# Substitutions in a minibinder against a bacterial DUF4160 domain-containing protein

The starting design is a 94-residue helical minibinder that rests two helices and a loop against strands and loops of its target, a bacterial DUF4160 domain-containing protein. All structures and binding outcomes here come from computation, not measurement.

Target sequence: MPQVFKIGSYWVYFWANENEPLEPIHVHVAQGAPSANATKIWITRAGKCYLSNNNSQIPPRVLRNIMAIIEARSAEVVAKWTSFFGEAHYFC

Starting design: QSREELLRDMFLRAYRKGQGYVGNKRRQRRFLEKAIRIAEKHAESEEGRRRARELLREAPGLDFGTVMYRIYRNLKENYSPESQVKAYREMLRI

This is the structural model for those sequences.
């Protein structure tokens, strides 16, 4: 499970398991142990975050702050994803 | 702005509308069901219709964003630009 970076007590990461075809770039956000059902966020070509679900039940104000930080650091996410999977595409 | 960009923007508007129901699971699920049925209604090909019907069966086990992404991919891959516009406009009225 590749970890991209940490925001306070929250890890930002993605799953290494393969969904054929490869999904568009996204990250999960969770406190503590990684979960298959953790909050999922799509990252667009423009570096914007779109929430797929909030299964980690991150408080709304905290989630907004986390998404803003991920947007500011979206290049790190893209670089790590591309290095890991060898390719990247965006849902939009 | 290219036609592709316009269609992407229309998709994102529909996405944001459905995302606005995040605090109401039943309403968000109803939004998704209606969106899939709208896609099925506007399908011009057997493949587009097949994928919409398949997604309707699978959607209860998928999160909001995954269902919306699969709608987007099906429309982009299997529908004319005109049918895509019609589908998205209808989704915005859900």
């Amino acid at each position: 499970m590749p970890q991209v970076f940490k925001i306070g007590s929250y890890w930002v990461y993605f799953w290494a398991n393969e969904n054929e075809p490869l999904e568009p770039i996204h990250v999960h956000v969770a406190q503590g142990a990684p979960s298959a059902n953790a909050t999922k966020i799509w990252i667009t070509r423009a570096g914007k975050c779109y929430l797929s679900n909030n299964n980690s039940q991150i408080p709304p104000r905290v989630l907004r702050n986390i998404m803003a930080i991920i947007e500011a650091r979206s290049a790190e996410v893209v670089a790590k994803w591309t290095s890991f999977f060898g390719e990247a595409h965006y849902f939009c | 702005q290219s036609r592709e960009e316009l269609l992407r923007d229309m998709f994102l508007r529909a996405y944001r509308k459905g995302q606005g129901y995040v605090g109401n699971k039943r309403r968000q699920r109803r939004f998704l069901e209606k969106a899939i049925r709208i896609a099925e209604k506007h399908a011009e090909s057997e493949e587009g219709r097949r994928r919409a019907r398949e997604l309707l069966r699978e959607a209860p086990g998928l999160d909001f964003g995954t269902v919306m992404y699969r709608i987007y991919r099906n429309l982009k891959e299997n529908y004319s630009p005109e049918s895509q516009v019609k589908a998205y406009r209808e989704m915005l009225r859900i």

On binder helix 1, R8 packs against target C92, F11 against target F91, and L12 against both of these and target Y50. Binder Y15 lies against target Y50, and binder R16 hydrogen-bonds to it. Binder Y15 and Q19 also hydrogen-bond to the backbone of target L51.

In the binder loop preceding helix 4, D63 hydrogen-bonds to target S52 and N53. On helix 4, G65 pairs backbone to backbone with target S52, and Y69 sits against target P24 and F91.

Each mutant derives from the incumbent, the best design so far. Residues belong to the binder unless marked as the target's.

## 1. G20→S

G20→S leaves computed binding essentially unchanged. Neither glycine nor serine makes a lasting target contact from this helix 1 position, and the incumbent keeps glycine.

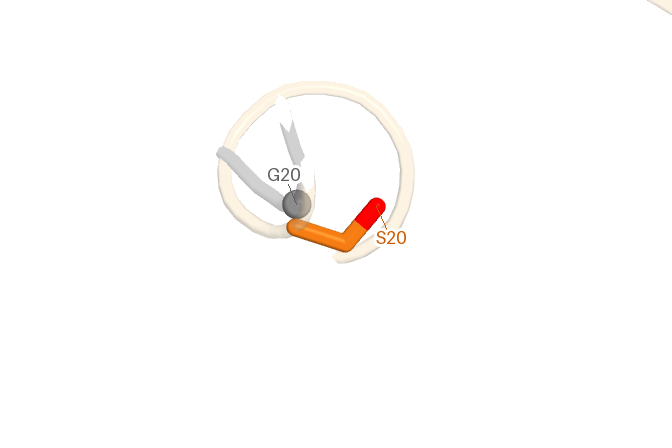
G20→S, with the old side chain in gray and the new in orange; target residues, blue in close-ups, are too distant to appear. Here and below, any dashes link polar atoms that lie close in one sampled model; some don't hold up in repeat predictions, and the text doesn't count them.

## 2. F64→I

F64→I is expected to reduce affinity sharply. F64 only grazes target L51 and S52, yet the mutant cannot be placed reliably. Those light contacts explain little; possibly β-branched isoleucine disturbs the start of helix 4, where G65 meets the target backbone.

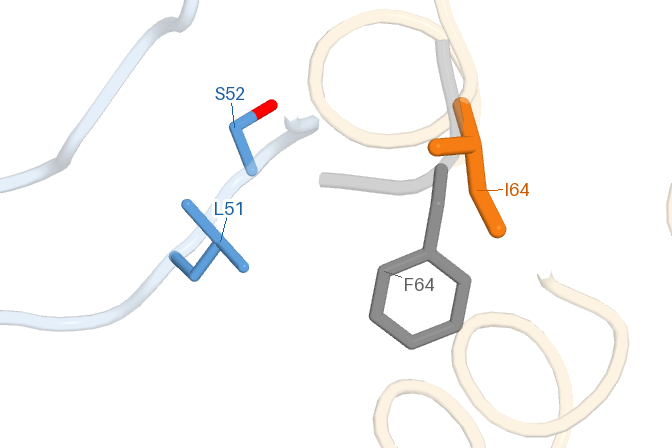
F64→I beside target L51 and S52.

## 3. D63→L + F64→G + Y72→F

Computed binding goes down steeply with D63→L + F64→G + Y72→F, and no dependable pose emerges. Leucine cannot reproduce the aspartate's hydrogen bonds to target S52 and N53, glycine removes the F64 ring, and position 72 loses its hydroxyl near target F91 and C92. Any of these could contribute.

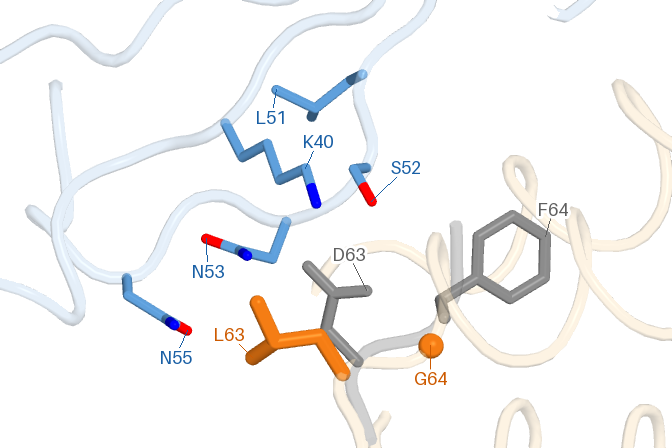
D63→L and F64→G overlaid on the earlier pose, near target K40, L51, S52 and N53.

## 4. F11→W + L12→W + Y69→I

F11→W + L12→W + Y69→I is expected to reduce affinity greatly. All three original residues lie against target F91, whereas the mutant's placement is uncertain. The tryptophans may crowd this patch, and isoleucine lacks the broad ring that meets target P24.

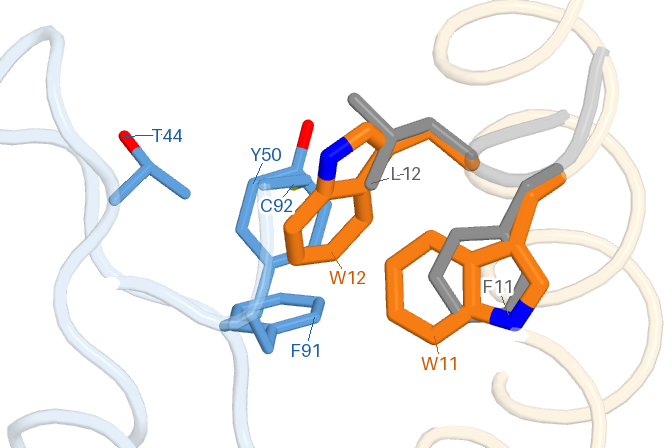
F11→W and L12→W superimposed on the earlier pose, with target Y50, F91 and C92.

## 5. Y15→H + F64→M + Y69→V

With Y15→H + F64→M + Y69→V, computed binding falls far below the incumbent's, and the binding mode is unresolved. Histidine may not reach the backbone of target L51 as tyrosine does, while valine offers less surface to target P24 and F91. The F64 ring also goes, so the causes cannot be separated.

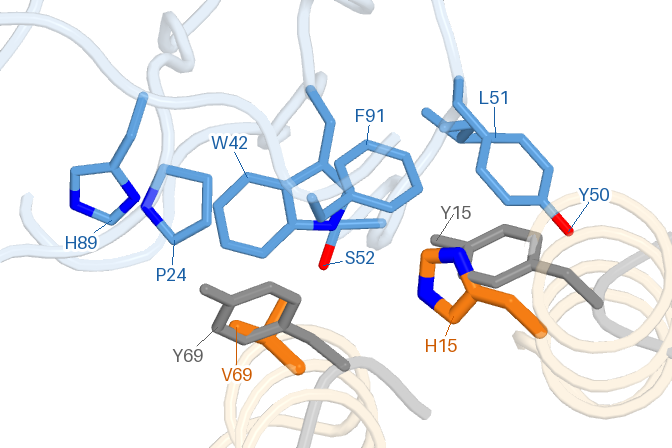
Y15→H and Y69→V among target P24, Y50, L51 and F91.

## 6. G65→T

G65→T alone sends computed binding sharply down. Glycine hydrogen-bonds to target S52 through its backbone, but the threonine mutant finds no convincing fit. So close an approach to the strand probably leaves no room for a branched side chain.

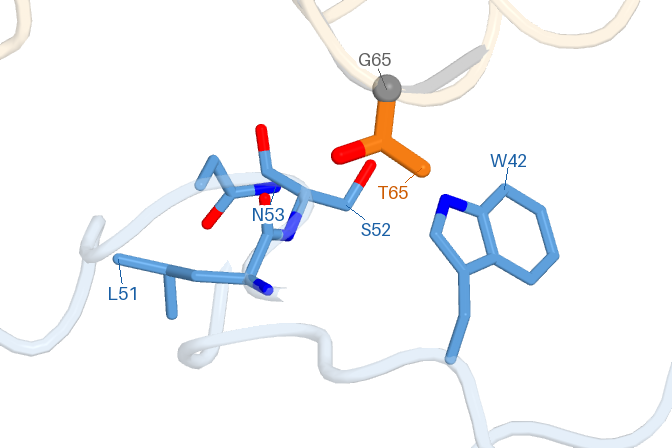
G65→T laid onto the earlier pose, beside target W42, L51, S52 and N53.

## 7. L12→M + D63→T + F64→L

A large reduction in affinity is expected from L12→M + D63→T + F64→L. The new contacts cannot be assigned. Flexible methionine may fit target Y50, F91 and C92 less snugly, and threonine may miss the aspartate's hydrogen bonds, although losing the F64 ring could suffice.

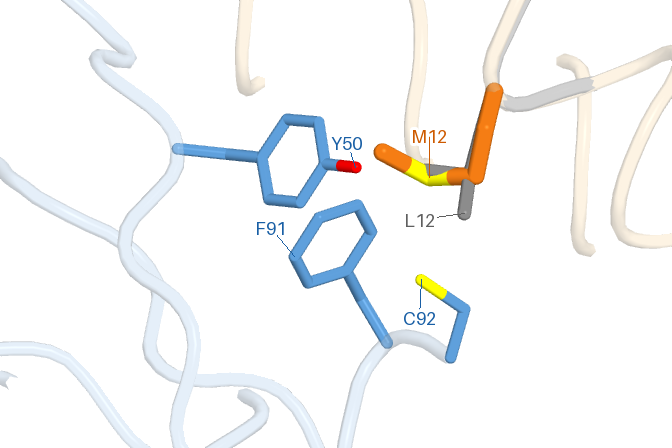
L12→M overlaid on the earlier pose, facing target Y50, F91 and C92.

## 8. R8→E + M68→F + Q84→R

Computed binding goes down with R8→E + M68→F + Q84→R. Position 8 loses its packing against target C92, while positions 68 and 84 have no stable target contact before or after. Target C92 ends the modelled chain, so its carboxylate might repel glutamate, but indirect effects of the other substitutions remain possible.

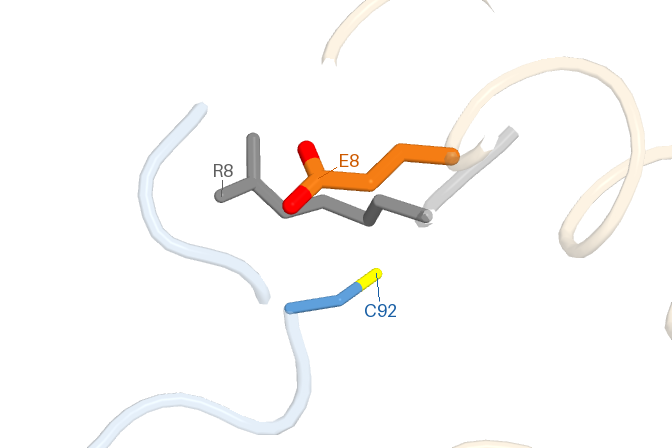
R8→E near target C92.

## 9. Q19→R

Q19→R is expected to reduce affinity severely. Glutamine hydrogen-bonds to the backbone of target L51; with arginine, the complex is poorly defined. The longer, charged side chain may be hard to accommodate against this strand.

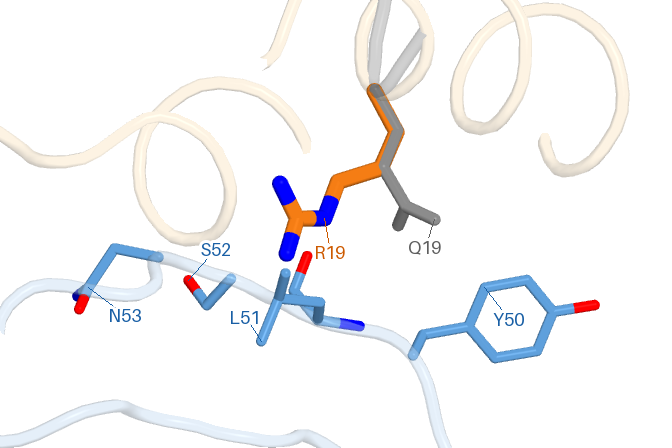
Q19→R placed on the earlier pose, alongside target Y50, L51, S52 and N53.

## 10. L7→V

Computed binding goes up with L7→V, and this mutant becomes the incumbent. Neither side chain engages the target consistently from this helix 1 position, so the contacts do not explain the gain.

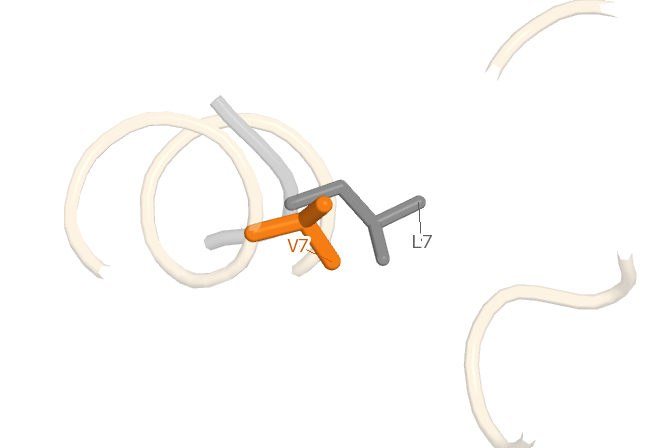
L7→V, with no target residue close enough to draw.

## 11. F64→Y

F64→Y makes no appreciable difference to computed binding and is not retained. Tyrosine brushes target L51 and S52 just as phenylalanine does. Set beside the isoleucine result, this suggests that an aromatic ring matters here, perhaps by supporting the binder's own structure.

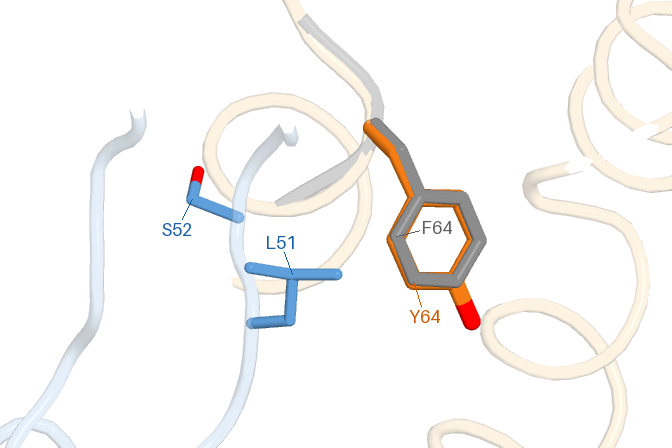
F64→Y next to target L51 and S52.

## 12. T66→L

T66→L is expected to reduce affinity. On helix 4, threonine lightly contacts target K40, W42 and S52; leucine exchanges the first of these for target E23. D63 also stops packing against target S52, suggesting that the larger, nonpolar side chain unsettles this largely polar region.

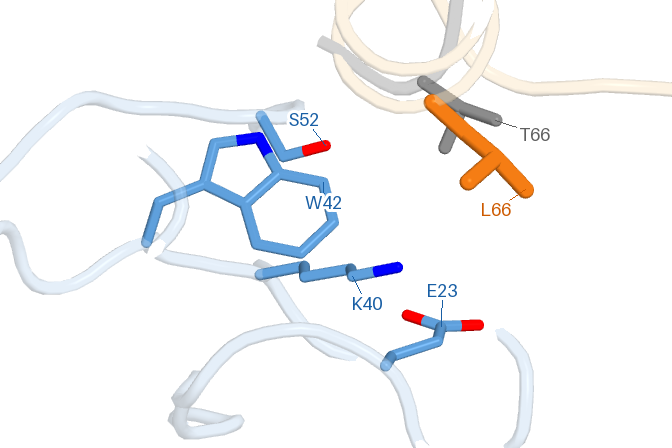
T66→L among target E23, K40, W42 and S52.

## 13. Y15→R

Y15→R brings computed binding down steeply. In the incumbent, tyrosine lies against target Y50 and F91 while hydrogen-bonding to the backbone of target L51. Arginine yields no reliable pose, probably because it cannot match this combination of aromatic packing and a well-placed hydroxyl.

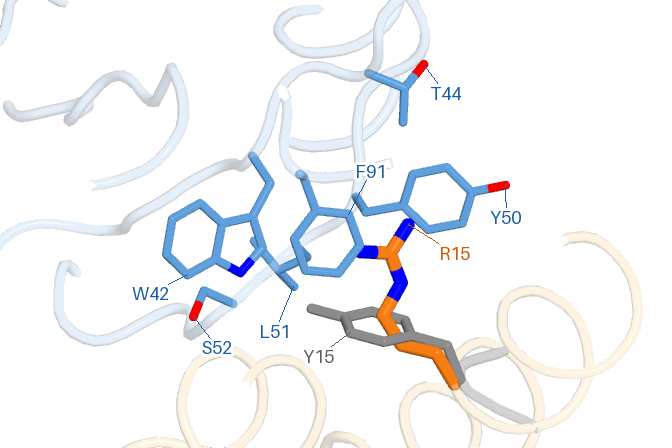
Y15→R superimposed on the earlier pose, with target W42, Y50, L51 and F91.

## 14. V22→E

V22→E is expected to enhance affinity and joins L7→V in the incumbent. From the loop after helix 1, valine only skims target L51. Glutamate packs against that residue and hydrogen-bonds to the backbone of target N54, so its greater reach and polar tip plausibly account for the gain.

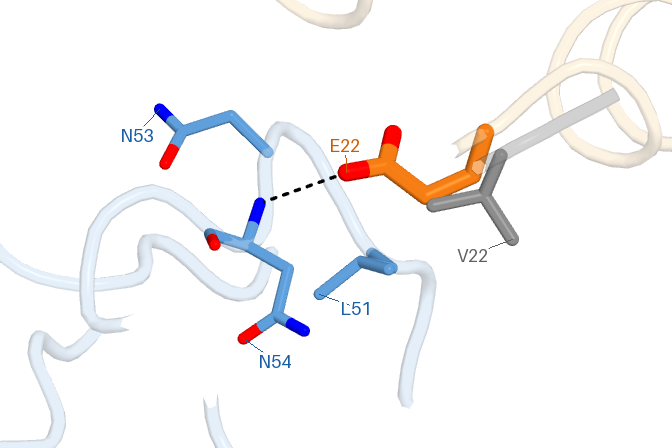
V22→E beside target L51, N53 and N54.

## 15. L12→I + Y69→K + Y72→F

Computed binding drops heavily with L12→I + Y69→K + Y72→F. In the incumbent, L12 meets target Y50 and C92, Y69 meets target P24 and F91, and Y72 meets target C92; the mutant's arrangement is unclear. Lysine's charge may suit the nonpolar patch poorly, but its effect is not isolated.

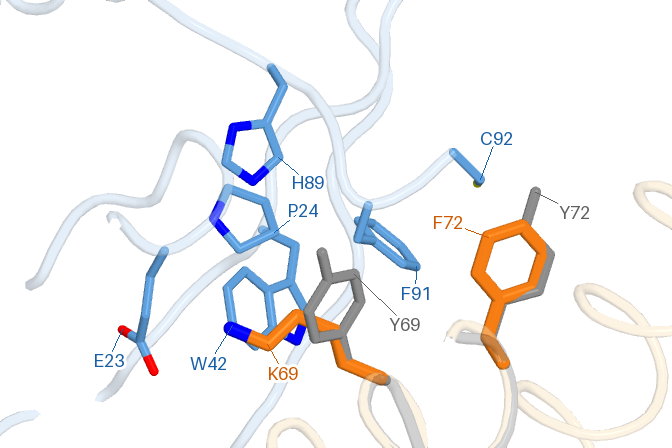
Y69→K and Y72→F laid onto the earlier pose, near target P24, F91 and C92.

## 16. Q19→V + G65→S + Y72→M

Q19→V + G65→S + Y72→M is expected to reduce affinity greatly, and gives no trustworthy pose. Valine lacks the amide that bonds to target L51, and methionine replaces a ring beside target C92. Serine may obstruct the approach to target S52, as inferred for threonine at position 65.

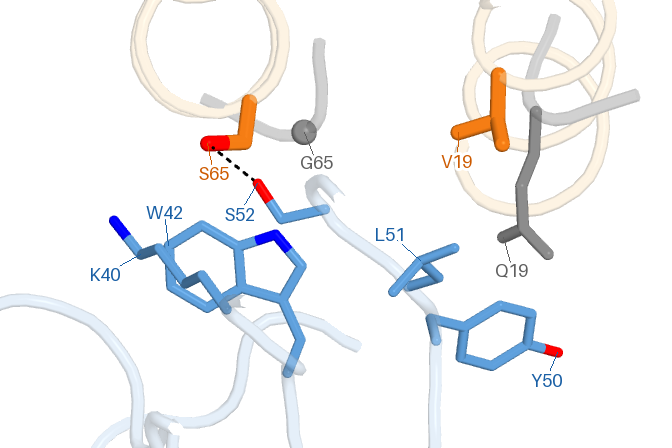
Q19→V and G65→S with target W42, Y50, L51 and S52.

## 17. F11→W + L12→F + T66→V

Under F11→W + L12→F + T66→V, computed binding goes far down and the binder's position becomes doubtful. As in mutant 4, larger side chains may overfill the space against target Y50, F91 and C92. Valine also removes a hydroxyl near target K40, which could contribute.

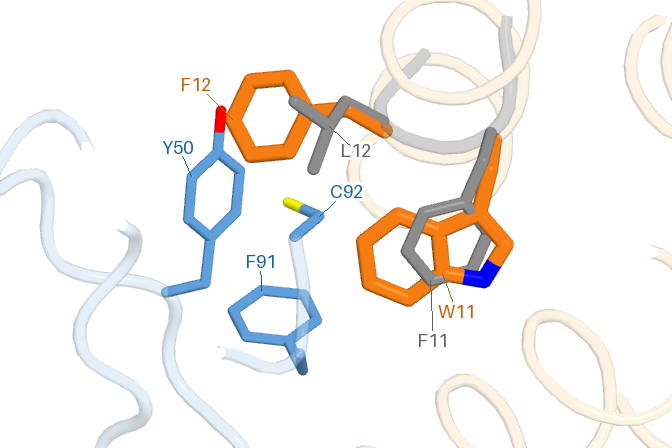
F11→W and L12→F overlaid on the earlier pose, against target Y50, F91 and C92.

## 18. R8→N + R16→M + Y72→H

Computed binding goes up with R8→N + R16→M + Y72→H, and all three are kept. Asparagine preserves the contact with target C92, while methionine replaces a hydrogen bond to target Y50 with packing, which suits an aromatic ring. Histidine gives up target C92 and only grazes target F91, but F11 now reaches target C92. The gain cannot be assigned to any one substitution.

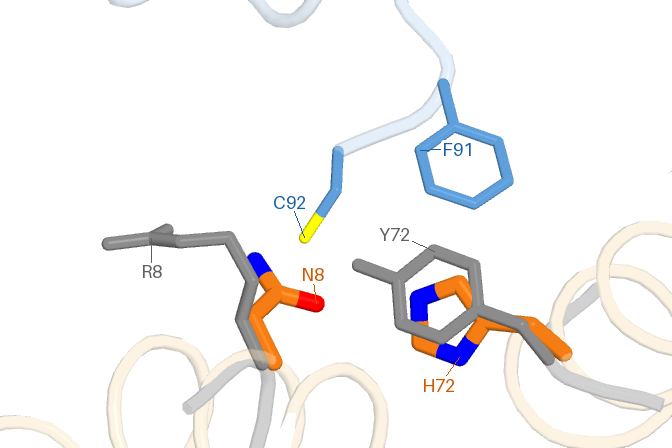
R8→N and Y72→H near target F91 and C92.

## The final design and what the target favors

Mutant 18 is the best design overall. It carries L7→V + R8→N + R16→M + V22→E + Y72→H, and its computed binding is far above that of the start.

Final sequence: QSREELVNDMFLRAYMKGQGYEGNKRRQRRFLEKAIRIAEKHAESEEGRRRARELLREAPGLDFGTVMYRIHRNLKENYSPESQVKAYREMLRI

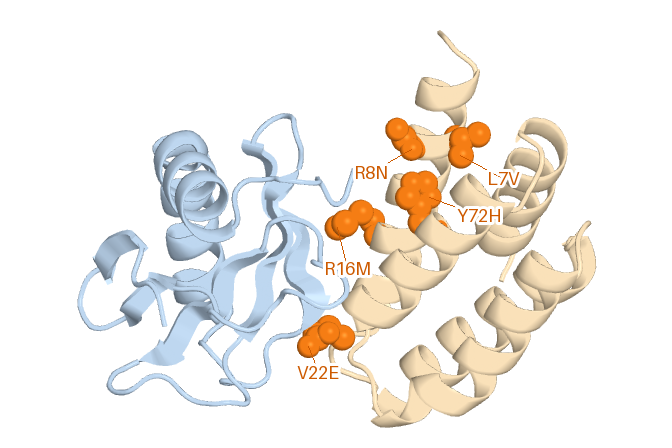
The final complex, with the target in pale blue, the binder in pale orange and the substituted side chains as orange spheres.

The interface is confidently predicted and includes hydrogen bonds from Y15 to target W42 and from T66 to target K40. Q19 is no longer among the main contacts.

The predictions favor closely fitted nonpolar packing over target P24, Y50, F91 and C92, supplied by aromatic F11, Y15 and Y69, leucine at 12 and, in the final combination, methionine at 16. Around target S52 to N54, they favor hydrogen bonding from aspartate at 63, glutamate at 22 and the unobstructed backbone of glycine at 65. An aromatic ring at 64 and small, polar threonine at 66 complete this region, and valine is preferred at 7 without any evident contact.

The predictions argue against arginine at 15 or 19, isoleucine at 64, threonine at 65 and leucine at 66. More tentatively, because the evidence comes from combined substitutions, they disfavor enlarging positions 11 and 12, placing glutamate at 8, and replacing D63 or Y69.